# Side-chain swaps in an antibody Fv directed at a bacterial TfoX N-terminal domain-containing protein

A surface that mixes nonpolar side chains with charges of both signs asks two things of a binder: it must cover the nonpolar groups closely, and it must offer partners to the polar groups it takes out of water. The largely helical site on this bacterial TfoX N-terminal domain-containing protein is such a surface. All structures and outcomes here are computed, and none has been tested in the laboratory.

Target sequence: MAYDEALANRVRAALGDTRPVQEKRMFGGLVFMVRGKMCVSVGKERIMCRIDPAIHDAALECKGCRTVIMGGRSYCGYVYIDAEVVRGKRRLDYWVRLALDYNGR

Starting Fv: VH: EVQLVESGGGLVQPGKSLKLSCEASGFTSNKFNMHWVRQAPGRGLESVAYINYDGSTIKYADAVKGRFTVSRDNAKNLLFLQMNILKSEDTAMYYCARFPLFEAYWGQGTMVTVSS VL: DIQMTQSPSSLPASLGDRVTINCQASQDVYKYLNWYQQKPGKAPKLLIYYAFELADGVPSRFSGSGSGRDSSFTISSLESEDIGSYYCQQSRYVPATFGPGTKLEIK

Predicted complex (target, then binder):
């Protein structure tokens, strides 16, 4: 089953403990649900973040960031970020914060 | 490593046209959005135009709507600003710029002077 | 288009001072707000993104805060190389719009 447990632990730490989080194993990874909505998901070599659609095009300019495509359909506000570009705590925390902040609006 | 180089500025008379170019290099992705920003001498920064990576979204500042047209040639990594019906208040340094989420890239600018 | 205001427009200060610049947007831009420094004859340089994040290589004496329509930028202890003009920029909506600028001078 295809998610990186070390990366999942890092995402769990980045989410902190200031709000309830549910973890669900779903297709292709481990999903962190916040307020009943997908917030961050962890796969083998990437995370997925649900972010403000208004900044989607700007997010695509970031290295290792690409639009989520499922069933041939593009999902604005959903991005994959390659694990290699979030090896550092600062970048991982940034992406998780973007997702958390969007979730709380 | 990322570079933006503007060109095409110069002295033009009111009512005339000028086309600016921006050449982008050092990128590993063609998913870059372009911003044109100008700065009149001694004045602040003013957004002029925006075009996203595939040209599906284009926006203009009110002051230039109907007179300026932004376009891009992704095969050549070139961005353009066609400026028509130029006015003295269009006199400014014109920058092309990229504003990714946690970075910003600016060219050196090209000066446009609109004078009789 | 989103209108941005800044205060003060001009700010004389002494070395070592704590300096604060305020920015307001005409609409809610949440935390999609950035701060730039511009030296004479140079293109602007990004200092702060996402309201409070330091851009790479930016000294920790710079900080930002705010959300929604109001934000601020602070230099905790002014140094001589901090002289220049400072601009806020909203980046939630296109076209991204800038504040009118604050000119920071040593008195």
């Amino acid at each position: 089953m295809a998610y990186d447990e070390a990366l999942a632990n890092r995402v769990r730490a980045a989410l902190g403990d200031t709000r309830p989080v549910q973890e669900k194993r779903m297709f292709g990874g481990l999903v962190f649900m916040v307020r009943g909505k997908m917030c961050v998901s962890v796969g083998k070599e990437r995370i997925m973040c649900r972010i403000d659609p208004a900044i989607h095009d700007a997010a695509l300019e970031c290295k290792g960031c690409r639009t989520v495509i499922m069933g041939g359909r593009s999902y604005c506000g959903y991005v994959y970020i390659d694990a290699e570009v979030v090896r550092g705590k600062r970048r991982l925390d940034y992406w998780v914060r973007l997702a958390l902040d969007y979730n709380g609006r | 490593e990322v570079q933006l180089v503007e060109s095409g500025g110069g002295l033009v008379q009111p009512g005339k046209s000028l086309k600016l170019s921006c050449e982008a290099s050092g990128f590993t992705s063609n998913k870059f959005n372009m911003h044109w920003v100008r700065q009149a001498p001694g004045r602040g920064l003013e957004s002029v135009a925006y075009i996203n990576y595939d040209g599906s979204t284009i926006k203009y500042a009110d002051a230039v709507k109907g007179r300026f047209t932004v376009s891009r040639d992704n095969a050549k990594n070139l961005l353009f600003l066609q400026m028509n019906i130029l006015k003295s208040e269009d006199t400014a340094m014109y920058y092309c710029a990229r504003f990714p989420l946690f970075e910003a890239y600016w060219g050196q600018g090209t000066m446009v002077t609109v004078s009789s | 288009d989103i209108q941005m205001t800044q205060s003060p427009s001009s700010l004389p200060a002494s070395l070592g001072d704590r300096v604060t610049i305020n920015c307001q947007a005409s609409q809610d831009v949440y935390k999609y707000l950035n701060w730039y420094q511009q030296k004479p004859g140079k293109a602007p340089k990004l200092l702060i993104y996402y309201a409070f994040e330091l851009a790479d290589g930016v000294p920790s004496r710079f900080s930002g805060s705010g959300s929604g329509r109001d934000s601020s930028f602070t230099i905790s202890s002014l140094e001589s190389e901090d002289i220049g003009s400072y601009y806020c920029q909203q980046s939630r909506y296109v076209p991204a719009t800038f504040g009118p600028g604050t000119k920071l001078e040593i008195k």

Antibody residues are marked HC (heavy chain) or LC (light chain), and residues without a chain label belong to the target. Numbering is sequential along each chain, not by an antibody scheme. Each mutant is made from, and compared with, the template, meaning the best design so far.

## 1. HC leucine 101 to tyrosine

Predicted affinity is far lower. In the template, this CDR-H3 leucine nestles against Ile55, Ala58, Ala59, Cys62, Tyr94 and Trp95. Tyrosine keeps Ile55 and Tyr94, hydrogen bonds to the latter and reaches Leu98, but loses the other four. The long, polar-tipped ring probably cannot fit where leucine sits, and a hydrogen bond seems poor compensation.

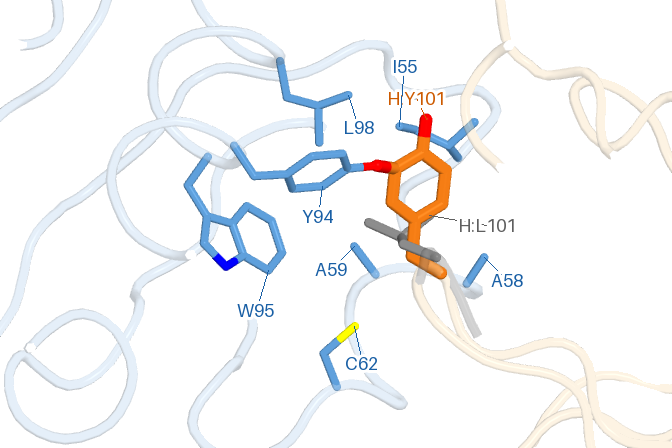
HC leucine 101 (gray) to tyrosine (orange), with target residues in blue, including Ile55, Ala58, Ala59, Cys62, Tyr94 and Trp95. Throughout, dashed lines are the polar contacts of just the one model drawn; the discussion ignores those that don't recur across predictions.

## 2. LC alanine 55 to glutamine

This swap leaves predicted affinity about the same. The CDR-L2 alanine only grazes Arg90, and glutamine finds no lasting partner, so little is lost or gained.

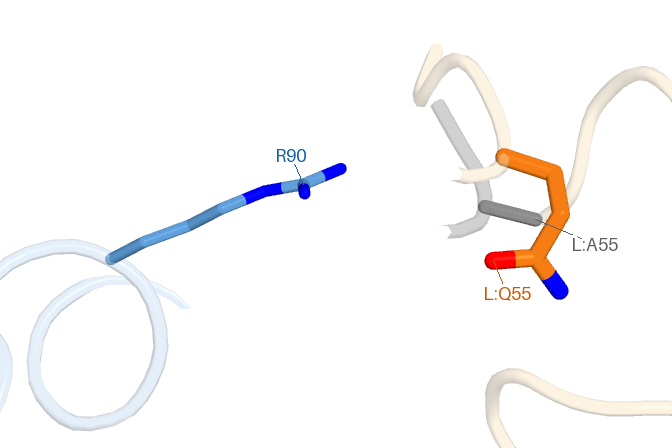
LC alanine 55 to glutamine, shown with Arg90.

## 3. HC leucine 101 to isoleucine

The mutant has lower predicted affinity. Isoleucine retains most of leucine's neighbors and adds a backbone hydrogen bond with Tyr94, but it loses Ile55, while LC Phe52 parts from Arg97. Since the two side chains are isomers, shape appears to matter here as well as hydrophobicity.

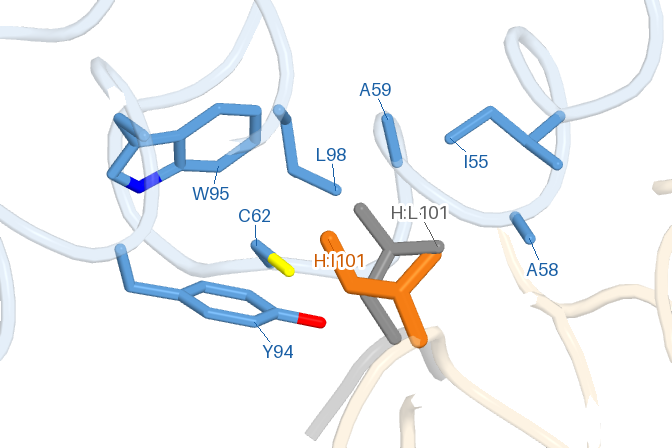
HC leucine 101 to isoleucine, with Ile55, Ala58, Ala59, Cys62, Tyr94 and Trp95.

## 4. HC asparagine 52 to tyrosine

Tyrosine here lowers predicted affinity. Like the CDR-H2 asparagine, it hydrogen bonds to Asp57, and it also rests against that residue. However, HC Asn33 loses its packing with Asp57, and HC Lys31 and HC Tyr53 both lose Leu60, suggesting that the ring displaces its neighbors.

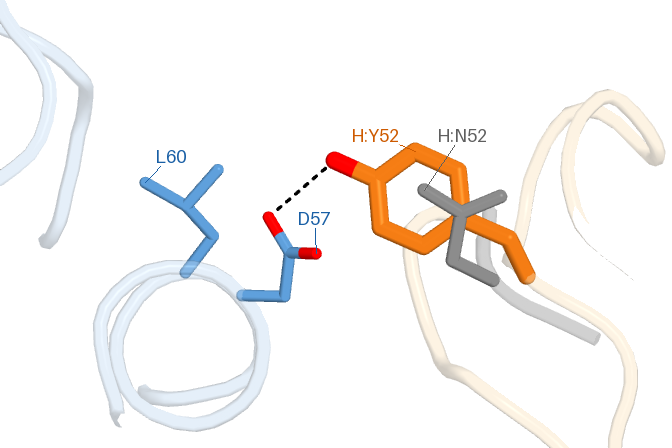
HC asparagine 52 to tyrosine, with Asp57 and Leu60.

## 5. HC tyrosine 53 to leucine

Predicted affinity is essentially unchanged. The CDR-H2 tyrosine lies against Asp57 and Leu60, whereas leucine only brushes Leu60, and HC Lys31 loses that residue. This packing appears to contribute little, so the loss of Leu60 alone is unlikely to explain mutant 4.

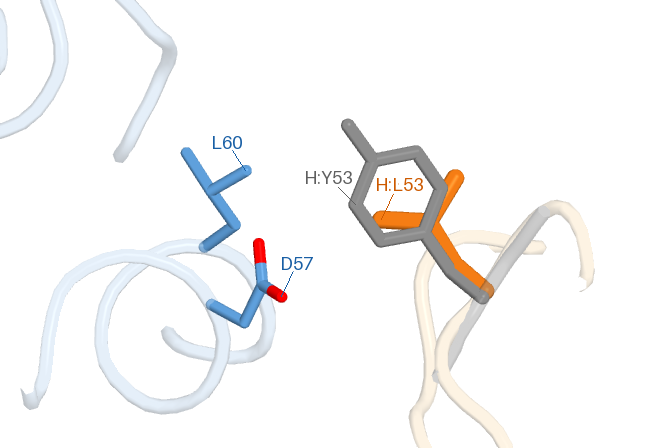
HC tyrosine 53 to leucine, with Asp57 and Leu60.

## 6. HC tyrosine 50 to arginine

Predicted affinity is lower with arginine. The CDR-H2 tyrosine hardly reaches Asp57; arginine forms a salt bridge with it, and LC Tyr32 gains hydrogen bonds to Asp52 and Arg105. In exchange, HC Asn33 loses its packing with Asp57 and its hydrogen bond to that residue's backbone, and HC Lys31 loses Leu60. Disturbing HC Asn33 may cost more than the new charge pair returns.

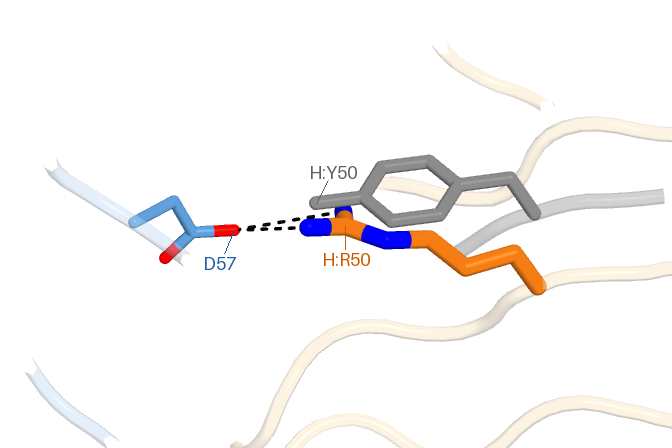
HC tyrosine 50 to arginine, shown with Asp57.

## 7. LC tyrosine 50 to valine

The swap gives lower predicted affinity. This CDR-L2 tyrosine lies across Tyr94, Arg97 and Leu98 and hydrogen bonds to Asp101. Valine makes no stable contact, and LC Phe52 also loses Arg97. A short nonpolar side chain apparently cannot engage this helix from here.

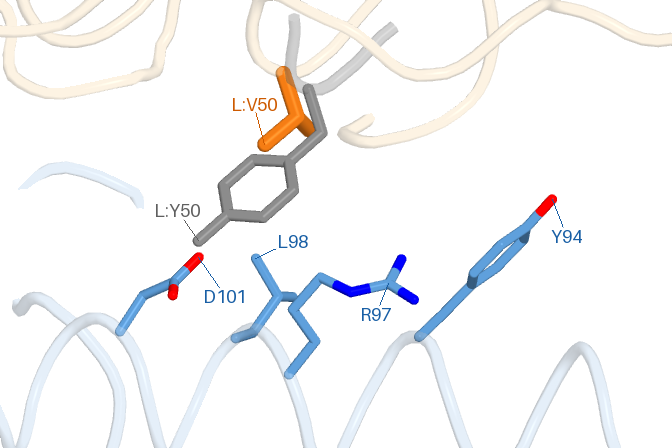
LC tyrosine 50 to valine, with Tyr94, Arg97, Leu98 and Asp101.

## 8. LC aspartate 56 to glutamate

Predicted affinity holds steady. The CDR-L2 aspartate forms salt bridges with Arg90 and Arg91, and glutamate pairs with Arg90 alone. Engaging both arginines seems unnecessary.

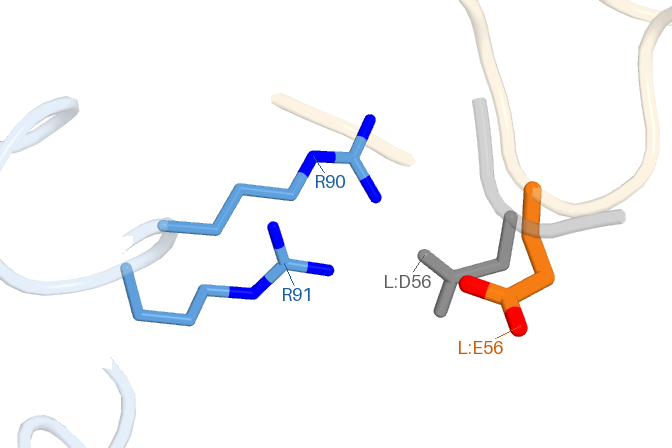
LC aspartate 56 to glutamate, with Arg90 and Arg91.

## 9. HC phenylalanine 102 to tyrosine

Predicted affinity is higher, and this mutant replaces the starting Fv as the template. The CDR-H3 phenylalanine contacts Cys62, Arg91 and Tyr94; tyrosine keeps them all and adds Trp95. No hydrogen bond to the target appears, so the gain plausibly comes from fuller coverage of the patch shared with HC Leu101.

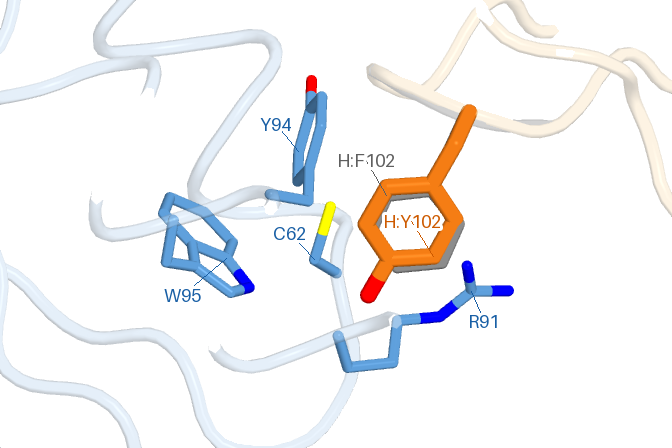
HC phenylalanine 102 to tyrosine, with Cys62, Arg91, Tyr94 and Trp95.

## 10. HC arginine 98 to tyrosine

Against the new template, predicted affinity is lower. This CDR-H3 arginine forms a salt bridge with Glu61, whereas tyrosine leans on Glu61 and hydrogen bonds to its backbone. HC Asn33 loses its hydrogen bond to Glu61 and its packing with Asp57, and HC Asn52 loses its hydrogen bond to Asp57. The arginine probably both balances the acid and steadies the surrounding polar network.

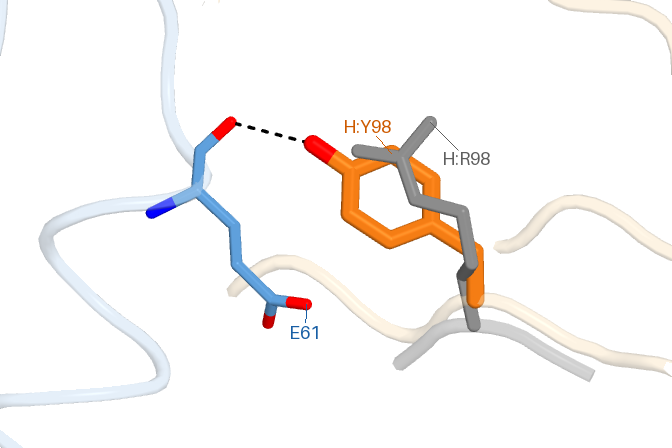
HC arginine 98 to tyrosine, shown with Glu61.

## 11. LC alanine 55 to isoleucine

There is no clear change in predicted affinity. Isoleucine, like alanine, only skims Arg90. LC Asp56 loses its salt bridge to Arg91, which again seems dispensable.

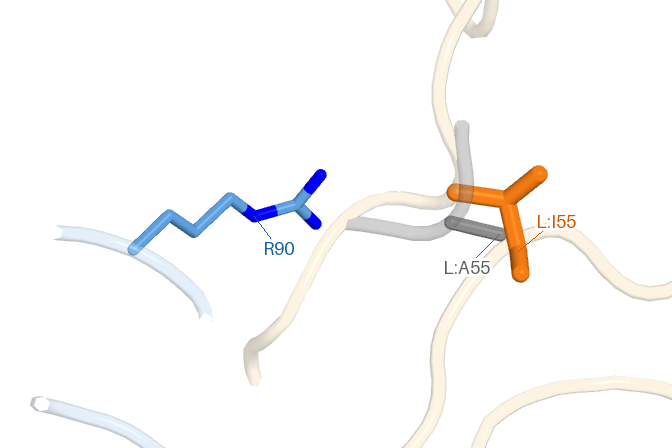
LC alanine 55 to isoleucine, shown with Arg90.

## 12. LC tyrosine 50 to glutamine

The mutant roughly matches the template in predicted affinity. Glutamine gives up the ring's packing and its bond to Asp101, but hydrogen bonds to Tyr94. Elsewhere, LC Arg92 gains contact with Ala54 and LC Tyr30 loses Asp101. Taken with the valine mutant, this suggests that the position needs to reach the helix but does not need a ring.

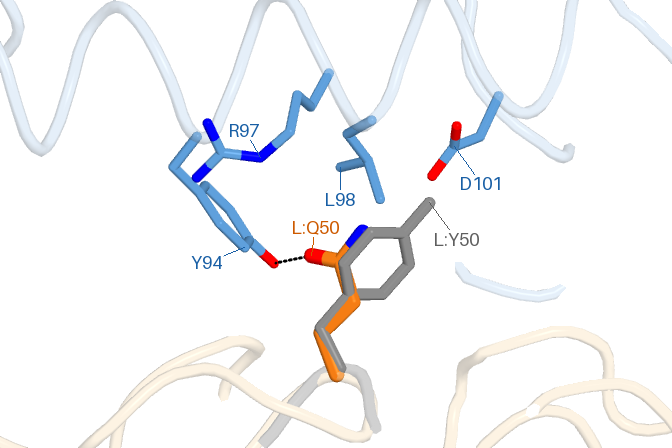
LC tyrosine 50 to glutamine, with Tyr94, Arg97, Leu98 and Asp101.

## 13. HC serine 29 to asparagine

Predicted affinity stays level. Both side chains at this CDR-H1 position hydrogen bond to the backbone of Leu60, so either small polar residue appears to serve.

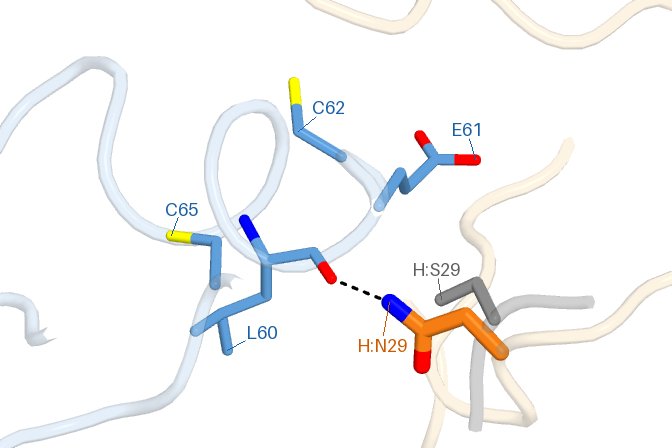
HC serine 29 to asparagine, with Leu60, Glu61, Cys62 and Cys65.

## 14. HC phenylalanine 32 to leucine

The swap makes little difference to predicted affinity. The CDR-H1 ring rests on Glu61, which leucine scarcely reaches. Polar partners probably matter more to this glutamate than aromatic cover does.

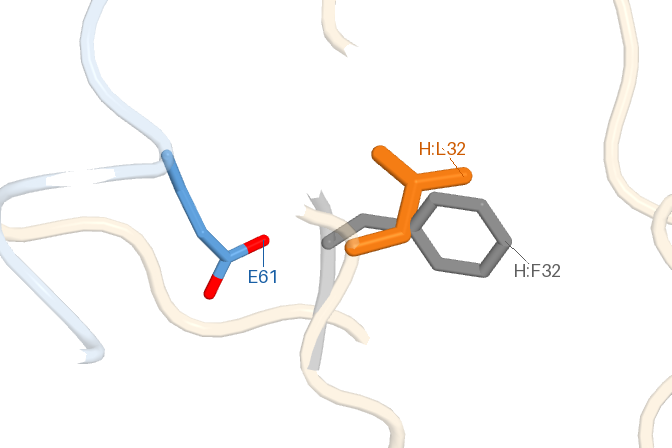
HC phenylalanine 32 to leucine, shown with Glu61.

## 15. LC arginine 92 to tyrosine

This mutant has higher predicted affinity and becomes the template, retaining HC Tyr102. The CDR-L3 arginine forms a salt bridge with Asp52 but sits near the like charge of Arg105. Tyrosine hydrogen bonds to Asp52 and packs against Asp52, Ala54 and Ile55, although LC Tyr30 loses Asp101 and LC Tyr32 loses Asp52. Relief of repulsion and added packing may both contribute, and this swap cannot separate them.

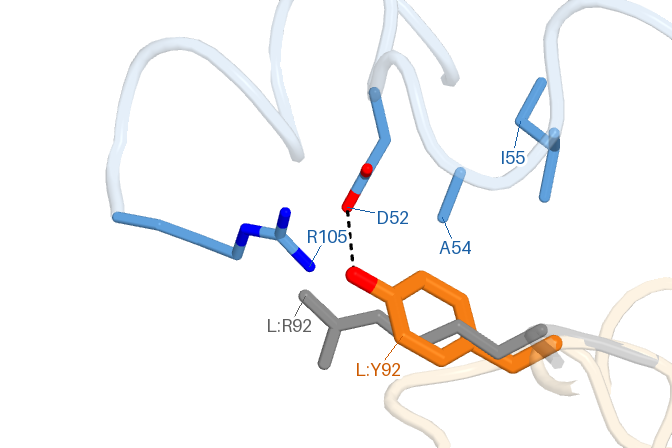
LC arginine 92 to tyrosine, with Asp52, Ala54, Ile55 and Arg105.

## 16. HC tyrosine 53 to lysine

Predicted affinity is comparable to the template's. Tyrosine contacts Asp57, while lysine merely grazes Leu60 and forms no salt bridge. HC Lys31 loses Leu60, HC Asn33 its packing with Asp57, and HC Asn52 its hydrogen bond to Asp57. The contacts do not explain why these losses are tolerated.

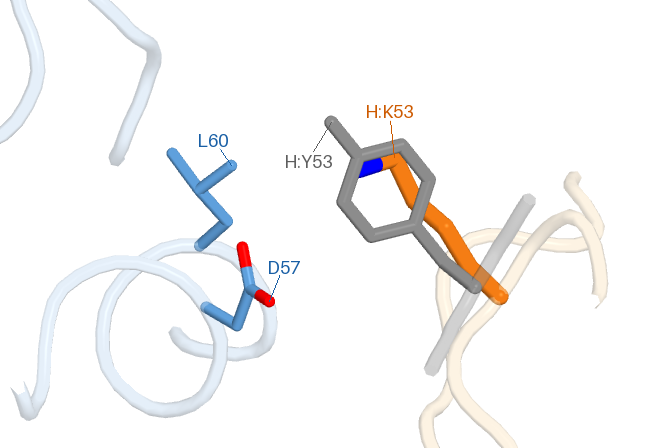
HC tyrosine 53 to lysine, with Asp57 and Leu60.

## 17. LC glutamate 53 to valine

Valine leaves predicted affinity much as it is. This CDR-L2 glutamate pairs with Arg97 in the starting Fv, but in the current template it only brushes Arg90, as does valine. LC Lys31 comes near the like charge of Arg97 without evident cost.

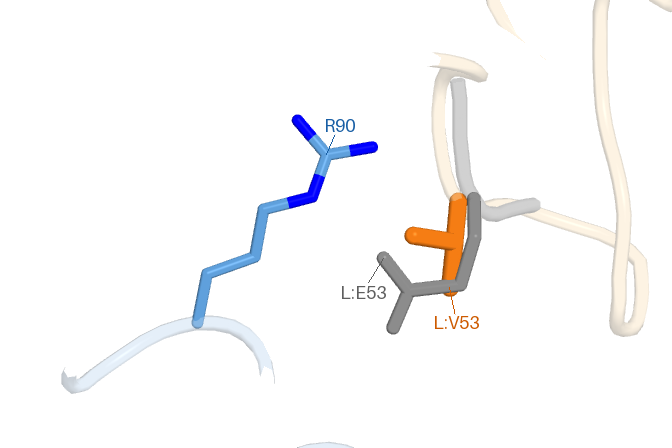
LC glutamate 53 to valine, shown with Arg90.

## 18. LC tyrosine 30 to tryptophan

Predicted affinity is about the same. Either CDR-L1 ring lies against Arg105, and the larger one finds no additional partner.

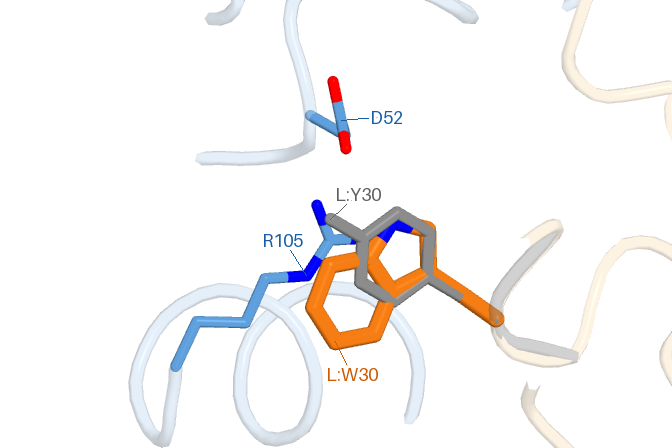
LC tyrosine 30 to tryptophan, with Asp52 and Arg105.

## The final template and what the site favors

The best design is mutant 15, which combines HC phenylalanine 102 to tyrosine with LC arginine 92 to tyrosine. Its predicted affinity is far higher than that of the starting Fv, and its interface is modelled with confidence.

Final Fv: VH: EVQLVESGGGLVQPGKSLKLSCEASGFTSNKFNMHWVRQAPGRGLESVAYINYDGSTIKYADAVKGRFTVSRDNAKNLLFLQMNILKSEDTAMYYCARFPLYEAYWGQGTMVTVSS VL: DIQMTQSPSSLPASLGDRVTINCQASQDVYKYLNWYQQKPGKAPKLLIYYAFELADGVPSRFSGSGSGRDSSFTISSLESEDIGSYYCQQSYYVPATFGPGTKLEIK

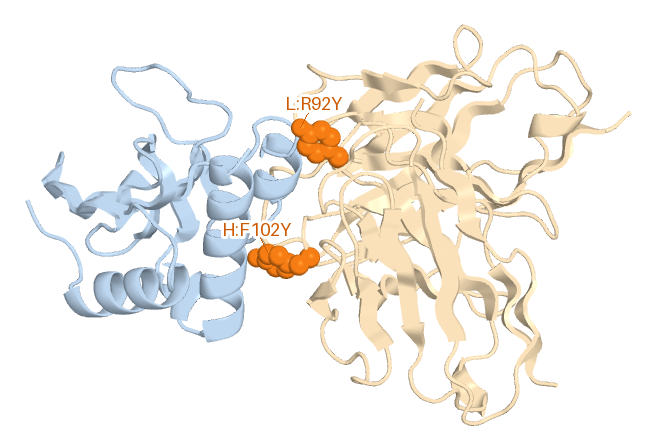
The final complex, with the target pale blue, the Fv pale orange, and HC Tyr102 and LC Tyr92 as orange spheres.

The predictions favor a closely fitted CDR-H3 on the nonpolar patch formed by Ile55, Ala58, Ala59, Cys62, Tyr94 and Trp95. Of the residues tried, leucine suits HC 101 best, with tyrosine beside it at HC 102. Around Asp57 and Glu61, they favor arginine at HC 98 and a compact asparagine at HC 52. HC Asn33 is never swapped, but its contacts erode in each mutant that lowers predicted affinity in this region.

On the light chain, position 92 fares better with a neutral ring that can hydrogen bond to Asp52, and position 50 with a side chain long enough to engage the Tyr94 helix, either tyrosine or glutamine. HC 29, 32 and 53 and LC 30, 53, 55 and 56 accept the swaps tried without benefit.

The predictions argue against tyrosine or isoleucine at HC 101, valine at LC 50, added bulk at HC 52 and loss of the arginine at HC 98. They also caution against choosing a residue for its salt bridge alone: arginine forms one at both HC 50 and LC 92, yet tyrosine gives higher predicted affinity at each.